Student: How does an antibody grip a surface where aliphatic side chains lie among both positive and negative charges? That is the problem posed by this site on a lipoyl-binding domain-containing protein from Thermus.

The target sequence is: MALKPILMPQLGLTMEEGTFQGFLKGVGEAFRKGEPLFQVETDKALVAVEAEADGVLKEVLAEVGRTYPVGAVLGRYEEVKG

The starting Fv is: VH: QVQLQESGPGLVKPSETLSLTCTVSGFSVGSSSLHWVRQAPGKGLEWLGVIFVDGDALYNTPFTSRLTISVDTSKNQFSLKLSSVTAADTAVYYCARSQGAAFDHWGQGTLVTVSS VL: EIVLTQSPDFQSVTPKEKVTITCRASQSISIDLHWYQQKPDQSPKLLIKHADELASGIPSRFSGSGSGTDFTLTINSLEAEDAATYYCQQLFETPFTFGQGTKLEIK

Folding the sequences together gives this model.
Amino acid sequence: MALKPILMPQLGLTMEEGTFQGFLKGVGEAFRKGEPLFQVETDKALVAVEAEADGVLKEVLAEVGRTYPVGAVLGRYEEVKG
Amino acid sequence: QVQLQESGPGLVKPSETLSLTCTVSGFSVGSSSLHWVRQAPGKGLEWLGVIFVDGDALYNTPFTSRLTISVDTSKNQFSLKLSSVTAADTAVYYCARSQGAAFDHWGQGTLVTVSS
Amino acid sequence: EIVLTQSPDFQSVTPKEKVTITCRASQSISIDLHWYQQKPDQSPKLLIKHADELASGIPSRFSGSGSGTDFTLTINSLEAEDAATYYCQQLFETPFTFGQGTKLEIK
């Protein structure tokens, strides 16, 4: 079993950082690819970021309301293989 | 005021089980991911495993059959058991907290010697 | 498994000089590279997180840089108390791994 990182995404061409506004799942909850997984606030909008794979949320490392650079690890998930 | 402190026997006989406890203060064991790391004398740091806030543990590959990490929330402690030890398991053992994806606080470490 | 390779293994340094230590990852780890200082008979102490973010209470002579696979720790005017072993660490994916360490001694 390997954990995969959940990274602060680049949501705009010049975006260097975003404000983490929370996961939409609790630790231990499953999610599907394409499902909204967490929220990031940019200077323009609050964006719901979709999961890139099926998985189970295992760690929440980022703090709600704190700003993180693009590429920072916000949490981790256990990938579920089909 | 976050503190972690390892405790346990400093000498363990070969083939027996190494058992350590990390007592934490300034935070709840259930609020962060908690890790064990060891360092053989004169050597580098080796990650052993993690226990997550949901109580699941994940172990480094060489240790999956011998290592158990558990938590006792009533005592604000988490522990390590490493079975079937050999001289190669002689090391300083550290507990550490993961916050913001880094190990921000470490215990002082405890030396465990595996010897007849 | 992500292997972190530090360079050099050992360096003897004169106070007030600039010191550079590198860490190379066997695959991209984004910015998830952290630096620790360990003095003799002490536990490791966090210096830098996310490649370039100074940890609380760390003097500004320490800095970090890099992303992807190549990372650098810089000490911009070495002080005597900086004699220690320095480790890089990735927490990008399991198993979590450390570099082999770089020992700095004072001439």
């Amino acid at each position: 079993m390997a954990l995969k990182p959940i990274l602060m995404p680049q949501l705009g061409l010049t975006m260097e950082e975003g404000t983490f506004q929370g996961f939409l799942k609790g630790v231990g909850e499953a999610f599907r690819k394409g499902e909204p997984l967490f929220q990031v606030e940019t200077d323009k909008a609050l964006v719901a970021v979709e999961a890139e794979a099926d998985g189970v949320l295992k760690e929440v490392l980022a703090e709600v309301g704190r700003t993180y650079p693009v590429g920072a690890v916000l949490g981790r998930y256990e990938e579920v293989k089909g | 005021q976050v503190q972690l402190q390892e405790s346990g026997p400093g000498l363990v006989k070969p083939s027996e089980t190494l058992s350590l406890t990390c007592t934490v203060s300034g935070f709840s064991v259930g609020s962060s991911s908690l890790h064990w790391v060891r360092q053989a004398p004169g050597k580098g740091l080796e990650w052993l495993g993690v226990i997550f806030v949901d109580g699941d543990a994940l172990y480094n590959t060489p240790f999956t059959s011998r290592l158990t990490i558990s938590v006792d929330t009533s005592k604000n402690q988490f522990s390590l058991k490493l079975s079937s030890v050999t001289a190669a398991d002689t090391a300083v053992y550290y507990c550490a907290r993961s916050q913001g994806a880094a190990f921000d606080h470490w215990g002082q470490g405890t030396l465990v010697t595996v010897s007849s | 498994e992500i292997v972190l390779t530090q360079s050099p293994d050992f360096q003897s340094v004169t106070p007030k000089e600039k010191v550079t230590i590198t860490c190379r990852a066997s695959q991209s780890i984004s910015i998830d590279l952290h630096w620790y200082q360990q003095k003799p008979d002490q536990s490791p102490k966090l210096l830098i997180k996310h490649a370039d973010e100074l940890a609380s209470g760390i003097p500004s002579r320490f800095s970090g840089s890099g992303s992807g696979t190549d990372f650098t720790l810089t000490i911009n005017s070495l002080e005597a108390e900086d004699a220690a072993t320095y480790y890089c660490q990735q927490l990008f994916e399991t198993p979590f791994t450390f570099g082999q360490g770089t020992k700095l001694e004072i001439k």

Tutor: It has to cover nonpolar residues such as target Leu3 and Leu7 while accommodating Lys58, Glu59 and Arg76, whose charges are costly to remove from water. All structures and binding effects here are computed, not measured. Numbering is sequential along each chain rather than following an antibody scheme. Each mutant is compared with the incumbent, the best design so far.

Student: Would you call VL F96Y a stronger or weaker binder?

Tutor: Weaker, by prediction, so the starting design stays. Phe96 in CDR-L3 rests against target Arg76. Tyrosine adds only a hydroxyl, but the mutant has no reliable modelled pose to show why that hurts.

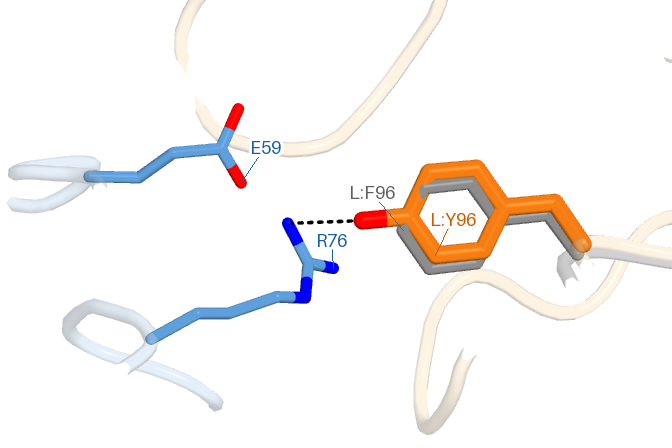
VL F96Y is shown near target Glu59 and Arg76, with the old side chain gray, the new one orange and target residues blue. Here and below, any dashes link polar atoms that lie close in one sampled model; the text counts only contacts that most of the models share.

Student: Does VH D56Y make the association less stable?

Tutor: Yes, it is predicted to be far less stable. Asp56 in CDR-H2 forms a salt bridge with target Lys58. The mutant cannot be placed with confidence, so lost charge and added bulk are only plausible causes. Asp56 stays.

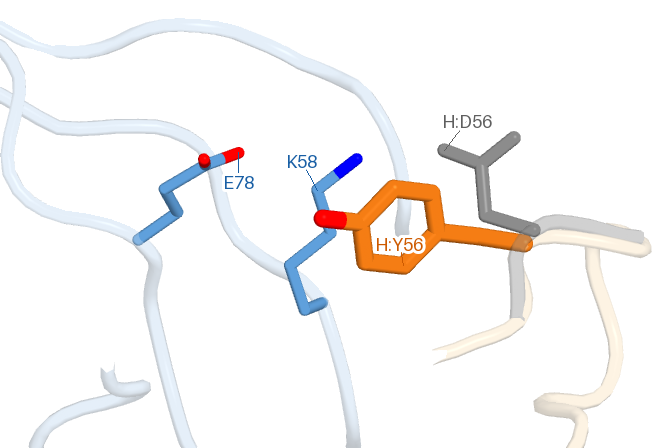
VH D56Y is shown with target Lys58 and Glu78.

Student: Does VL F96N compromise recognition?

Tutor: Yes, predicted recognition suffers, and the bound geometry is uncertain. A small amide cannot offer target Arg76 the broad face of a ring. Since tyrosine also loses, I infer a preference for a wholly nonpolar ring. Phe96 is kept.

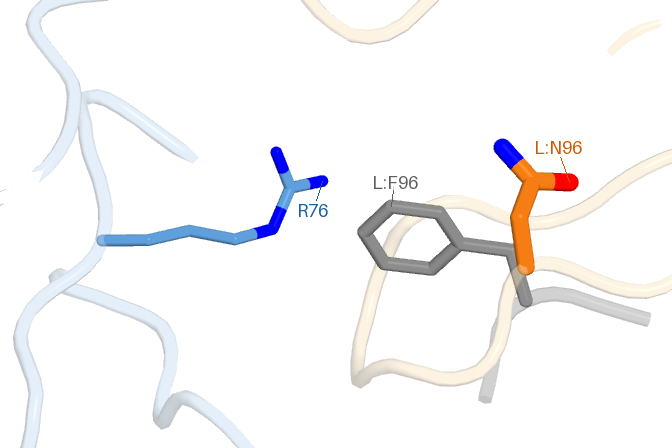
VL F96N is shown with target Arg76.

Student: Would one anticipate VH V53T to bind less well than the incumbent?

Tutor: No, better binding is predicted, and it becomes the incumbent. Val53 in CDR-H2 lies against target Val27, which threonine only grazes. A hydroxyl in place of a methyl may suit a partly solvated position, but the contacts do not explain the gain.

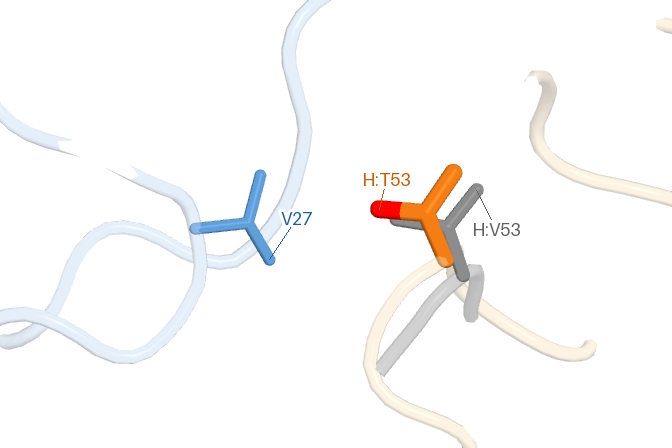
VH V53T is shown with target Val27.

Student: Judge VH D56N: does binding drop?

Tutor: Yes, computed binding drops, so Asp56 remains. Asparagine has nearly the same shape, yet the salt bridge to target Lys58 gives way to a marginal contact. Together with the tyrosine result, this suggests that the negative charge matters here.

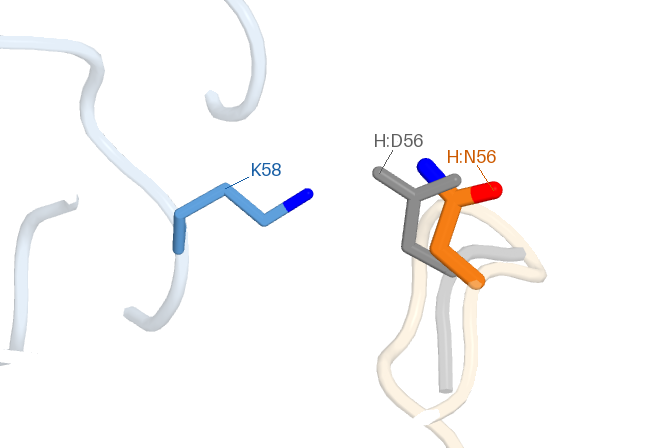
VH D56N is shown with target Lys58.

Student: Is VH L58Q with VL D32Y/E93Q a stronger or weaker binder?

Tutor: Far weaker in the predictions, and it is discarded. In the incumbent, VH Leu58 meets target Leu3, VL Asp32 lies against target Val73, and VL Glu93 skims target Arg76. No dependable pose emerges, and no single replacement can be blamed.

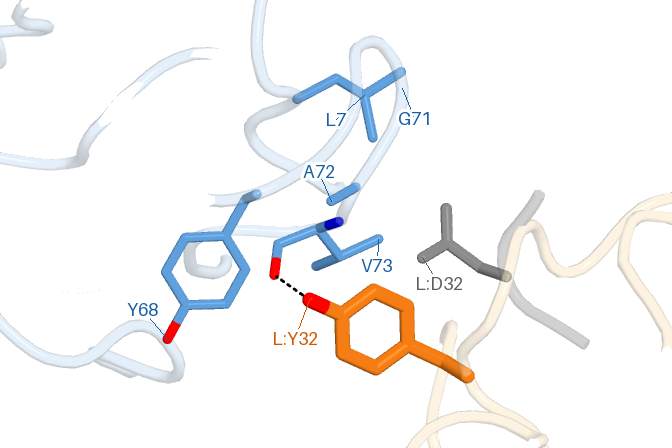
VL D32Y is shown with target Leu7, Tyr68, Gly71, Ala72 and Val73.

Student: Does VL F92Y destabilize the association?

Tutor: Yes, modelled stability falls, so Phe92 stays. This CDR-L3 residue covers target Pro5 and Leu7, and its backbone hydrogen-bonds to Arg76. Tyrosine keeps only the Pro5 contact. In CDR-L1, Ser30 also loses its hydrogen bond to the target Gly71 backbone, and Ile31 leaves target Pro69 and Ala72. The hydroxyl may fit this nonpolar patch poorly and shift both loops.

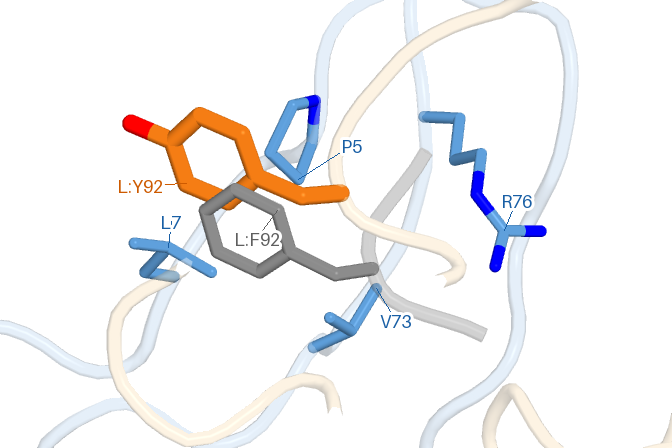
VL F92Y is shown with target Pro5, Leu7, Val73 and Arg76.

Student: Does VH F52L compromise recognition of the target?

Tutor: No, predicted recognition improves, giving a new incumbent. Leu52 in CDR-H2 keeps the ring's contacts with target Leu3 and Glu59 and adds Lys58. Elsewhere, VL Glu93 gains a salt bridge to target Lys4, and VL Thr94 gains a backbone-to-backbone hydrogen bond with target Leu3. The smaller side chain perhaps lets both chains settle more snugly.

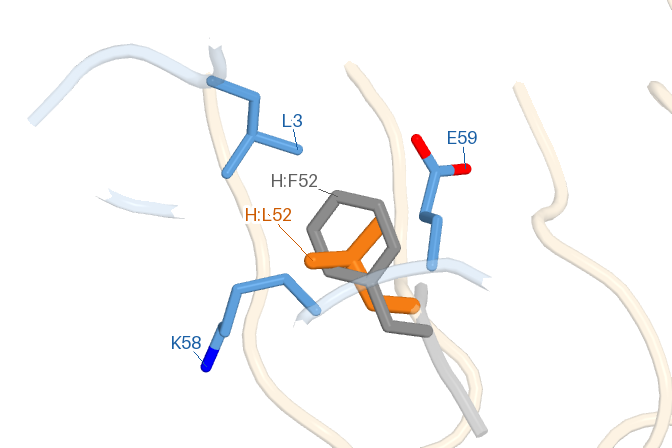
VH F52L is shown with target Leu3, Lys58 and Glu59.

Student: Would you expect VH G100F to bind less well?

Tutor: No, comparable binding is expected, and the incumbent stands. Gly100 in CDR-H3 hardly reaches target Leu61, whereas phenylalanine lies against Glu63, Arg66 and Tyr68. The extra contact brings no clear gain, possibly because covering charged groups has its own cost.

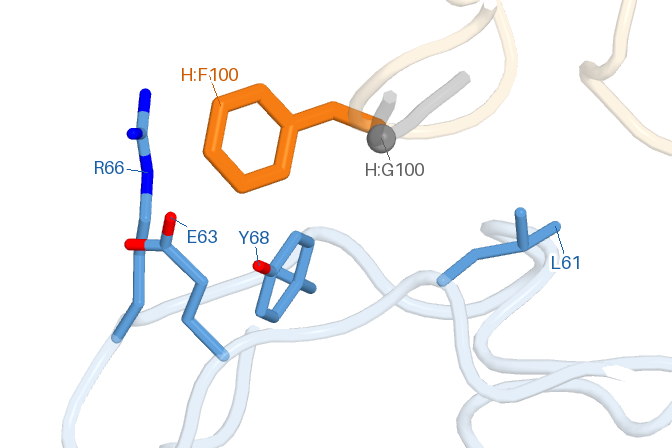
VH G100F is shown with target Leu61, Glu63, Arg66 and Tyr68.

Student: Judge VH L52Y with VL I31T/F92L: does binding drop?

Tutor: Yes, predicted binding drops steeply, and none is kept. All alter nonpolar contacts: VH Leu52 with target Leu3, Lys58 and Glu59; VL Ile31 with target Pro69, Gly71 and Ala72; and VL Phe92 with target Pro5 and Leu7. The mutant's placement is unresolved, as is each replacement's share of the loss.

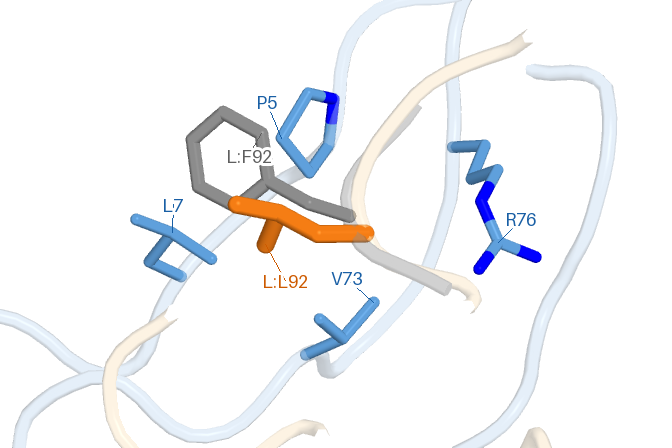
VL F92L is shown with target Pro5, Leu7, Val73 and Arg76.

Student: Would VH L58S/G100P with VL S30E be stronger or weaker?

Tutor: Stronger, as modelled, and all are carried forward. VH Ser58 trades leucine's packing against target Met1 and Leu3 for a hydrogen bond to the Met1 backbone. VL Glu30 makes the opposite trade, giving up a hydrogen bond to target Gly71 to lie along Leu7 and Gly71. VH Pro100, like glycine, just brushes target Leu61, while VH Asp56 gains packing against target Lys58. The credit belongs to the set.

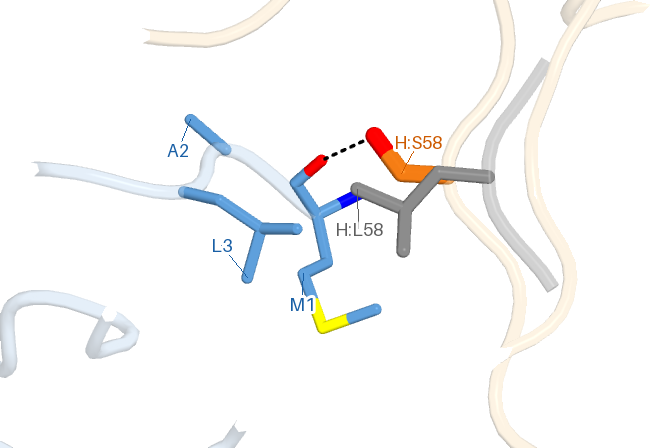
VH L58S is shown with target Met1, Ala2 and Leu3.

Student: Does VH S58V/P100F with VL E93D make the association less stable?

Tutor: Yes, computed stability declines, so the incumbent holds. VH Val58 touches target Leu3 but has no hydroxyl for the Met1 backbone. The shorter VL Asp93 loses the salt bridge to target Lys4, and VL Thr94 loses its packing and backbone pairing with target Leu3. These losses apparently outweigh the gains, which include VH Phe100 against target Glu63 and Arg66, and VL His50 against target Ala72.

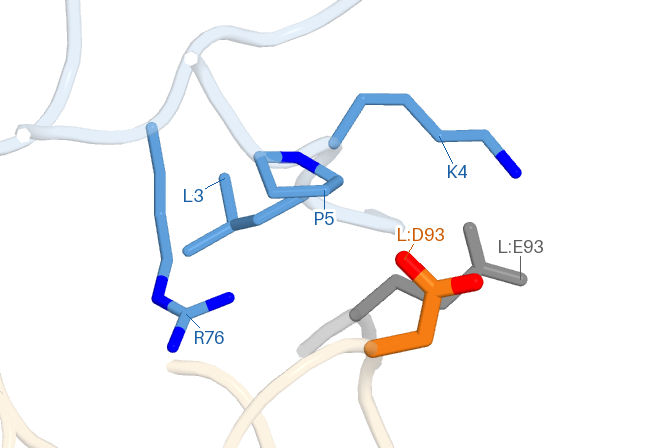
VL E93D is shown with target Leu3, Lys4, Pro5 and Arg76.

Student: Is recognition compromised by VL D32V/T94W/F96Q?

Tutor: Yes, severely in the predictions, and the set is dropped. It alters the residues that meet target Val73, Leu3 and Arg76, respectively. Losing VL Phe96 is already unfavorable alone and may contribute, but there is no trustworthy pose to interpret.

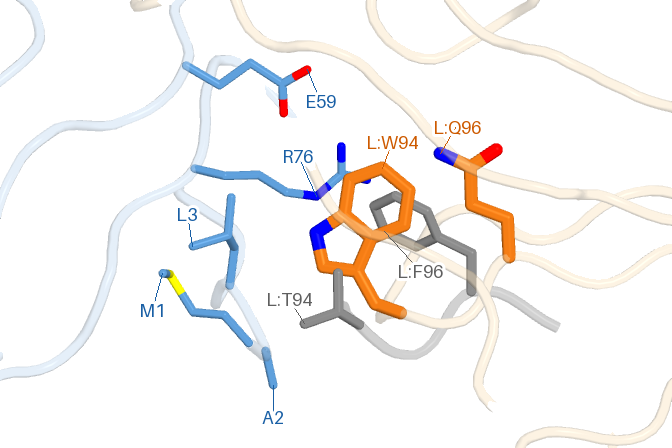
VL T94W/F96Q is shown with target Met1, Ala2, Leu3, Glu59 and Arg76.

Student: Would one anticipate weaker binding from VH S98E/P100F/A102G?

Tutor: No, better binding is expected, and this CDR-H3 mutant becomes the incumbent. Where Ser98 has no lasting contact, Glu98 forms a salt bridge with target Arg76 and leans on Leu61, although it approaches the like-charged Glu59. VH Phe100 now covers target Leu61, Ala62 and Tyr68, a less charged patch than in earlier mutants. VH position 102 makes no steady contact either way. The salt bridge and the ring's new seat may both help, but neither is isolated.

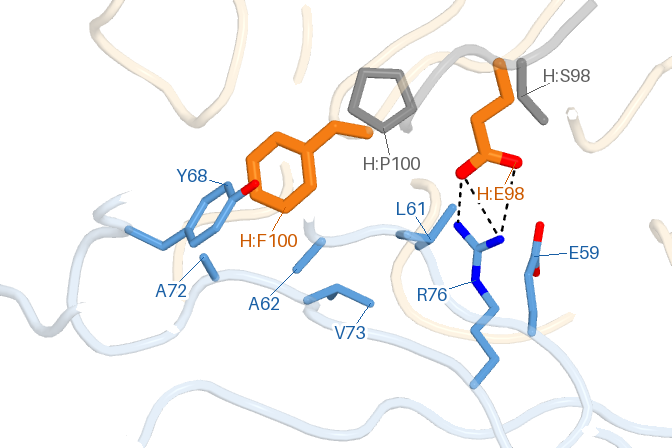
VH S98E/P100F is shown with target residues including Glu59, Leu61, Ala62, Tyr68 and Arg76.

Student: Judge VH S33W: does binding fall?

Tutor: Yes, predicted binding falls sharply, so Ser33 stays in CDR-H1. Serine hydrogen-bonds to target Glu59. Tryptophan does too, and also presses against Glu59 and Leu61, so the contacts do not explain the loss. Crowding is one possibility.

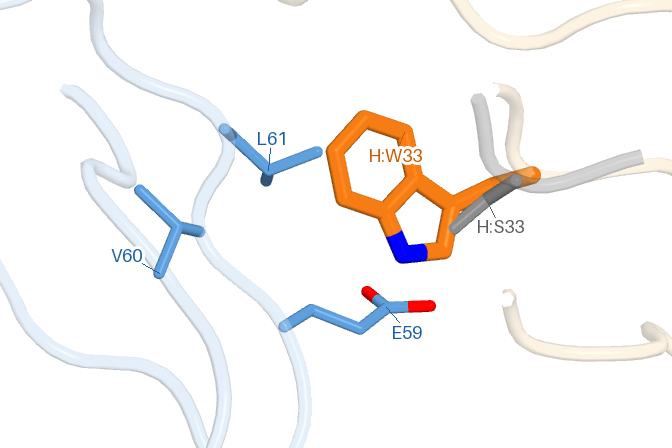
VH S33W is shown with target Glu59, Val60 and Leu61.

Student: Would you call VL T94R stronger or weaker?

Tutor: Much weaker, by prediction, and Thr94 is retained. Arginine still touches target Leu3 but loses threonine's hydrogen bonds to its backbone. VH Asp56 and Ser58 also let go of target Met1, and VH Phe100 exchanges target Tyr68 for Glu63. The long, charged side chain probably disturbs the fit around the target's N-terminus.

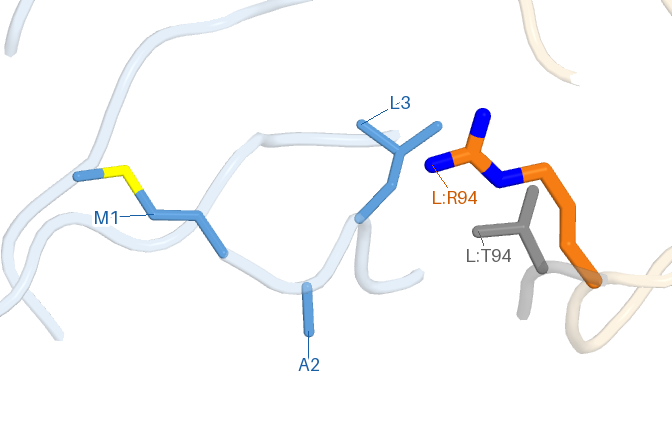
VL T94R is shown with target Met1, Ala2 and Leu3.

Student: Does VH D54M make the association less stable?

Tutor: No, modelled stability is about the same, and the incumbent stays. Methionine at this CDR-H2 position keeps the contact with target Val27 but gives up a salt bridge to Lys58, against which VH Asp56 also loses its packing. Charge therefore seems less important at VH position 54 than at 56.

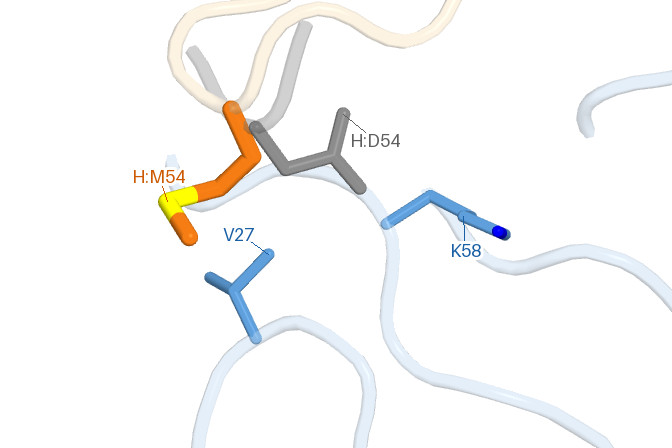
VH D54M is shown with target Val27 and Lys58.

Student: Which design is best overall?

Tutor: The one carrying VH F52L/V53T/L58S/S98E/G100F/A102G and VL S30E. It is predicted to bind far better than the start, with a confidently modelled interface.

Its sequence is: VH: QVQLQESGPGLVKPSETLSLTCTVSGFSVGSSSLHWVRQAPGKGLEWLGVILTDGDASYNTPFTSRLTISVDTSKNQFSLKLSSVTAADTAVYYCAREQFAGFDHWGQGTLVTVSS VL: EIVLTQSPDFQSVTPKEKVTITCRASQSIEIDLHWYQQKPDQSPKLLIKHADELASGIPSRFSGSGSGTDFTLTINSLEAEDAATYYCQQLFETPFTFGQGTKLEIK

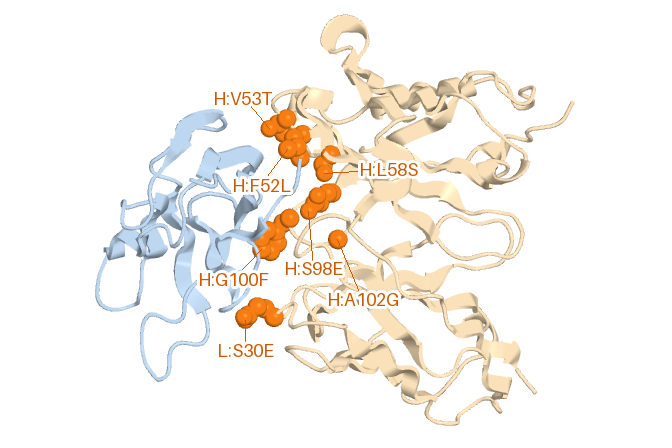
The final complex is shown with the target pale blue, the binder pale orange and side chains that differ from the start as orange spheres.

Student: What does this target want from a binder?

Tutor: The predictions favor carboxylates that reach its basic residues. The clearest case is VH Asp56 at target Lys58. VL Glu93 at target Lys4 and VH Glu98 at target Arg76 fit the pattern, though they are varied only in combinations.

For packing, they favor leucine at VH 52 beside target Leu3, and phenylalanine at VL 92 and 96, against the target's Pro5 and Leu7 patch and Arg76 respectively. VL Ile31 covers the target around Pro69, while VH Phe100 over target Leu61 and Tyr68 appears in an improved design only with its accompanying CDR-H3 replacements.

Small hydroxyl-bearing residues suit the hydrogen-bonding sites: VH Ser33 at target Glu59, VL Thr94 at the target Leu3 backbone and, less certainly, VH Ser58 at the target Met1 backbone. Threonine is also preferred to valine at VH 53.

The predictions argue against neutralizing VH Asp56, adding hydroxyls to the VL Phe92 and Phe96 rings, or putting bulky residues at VH 33 or VL 94, even where a larger side chain touches more of the target.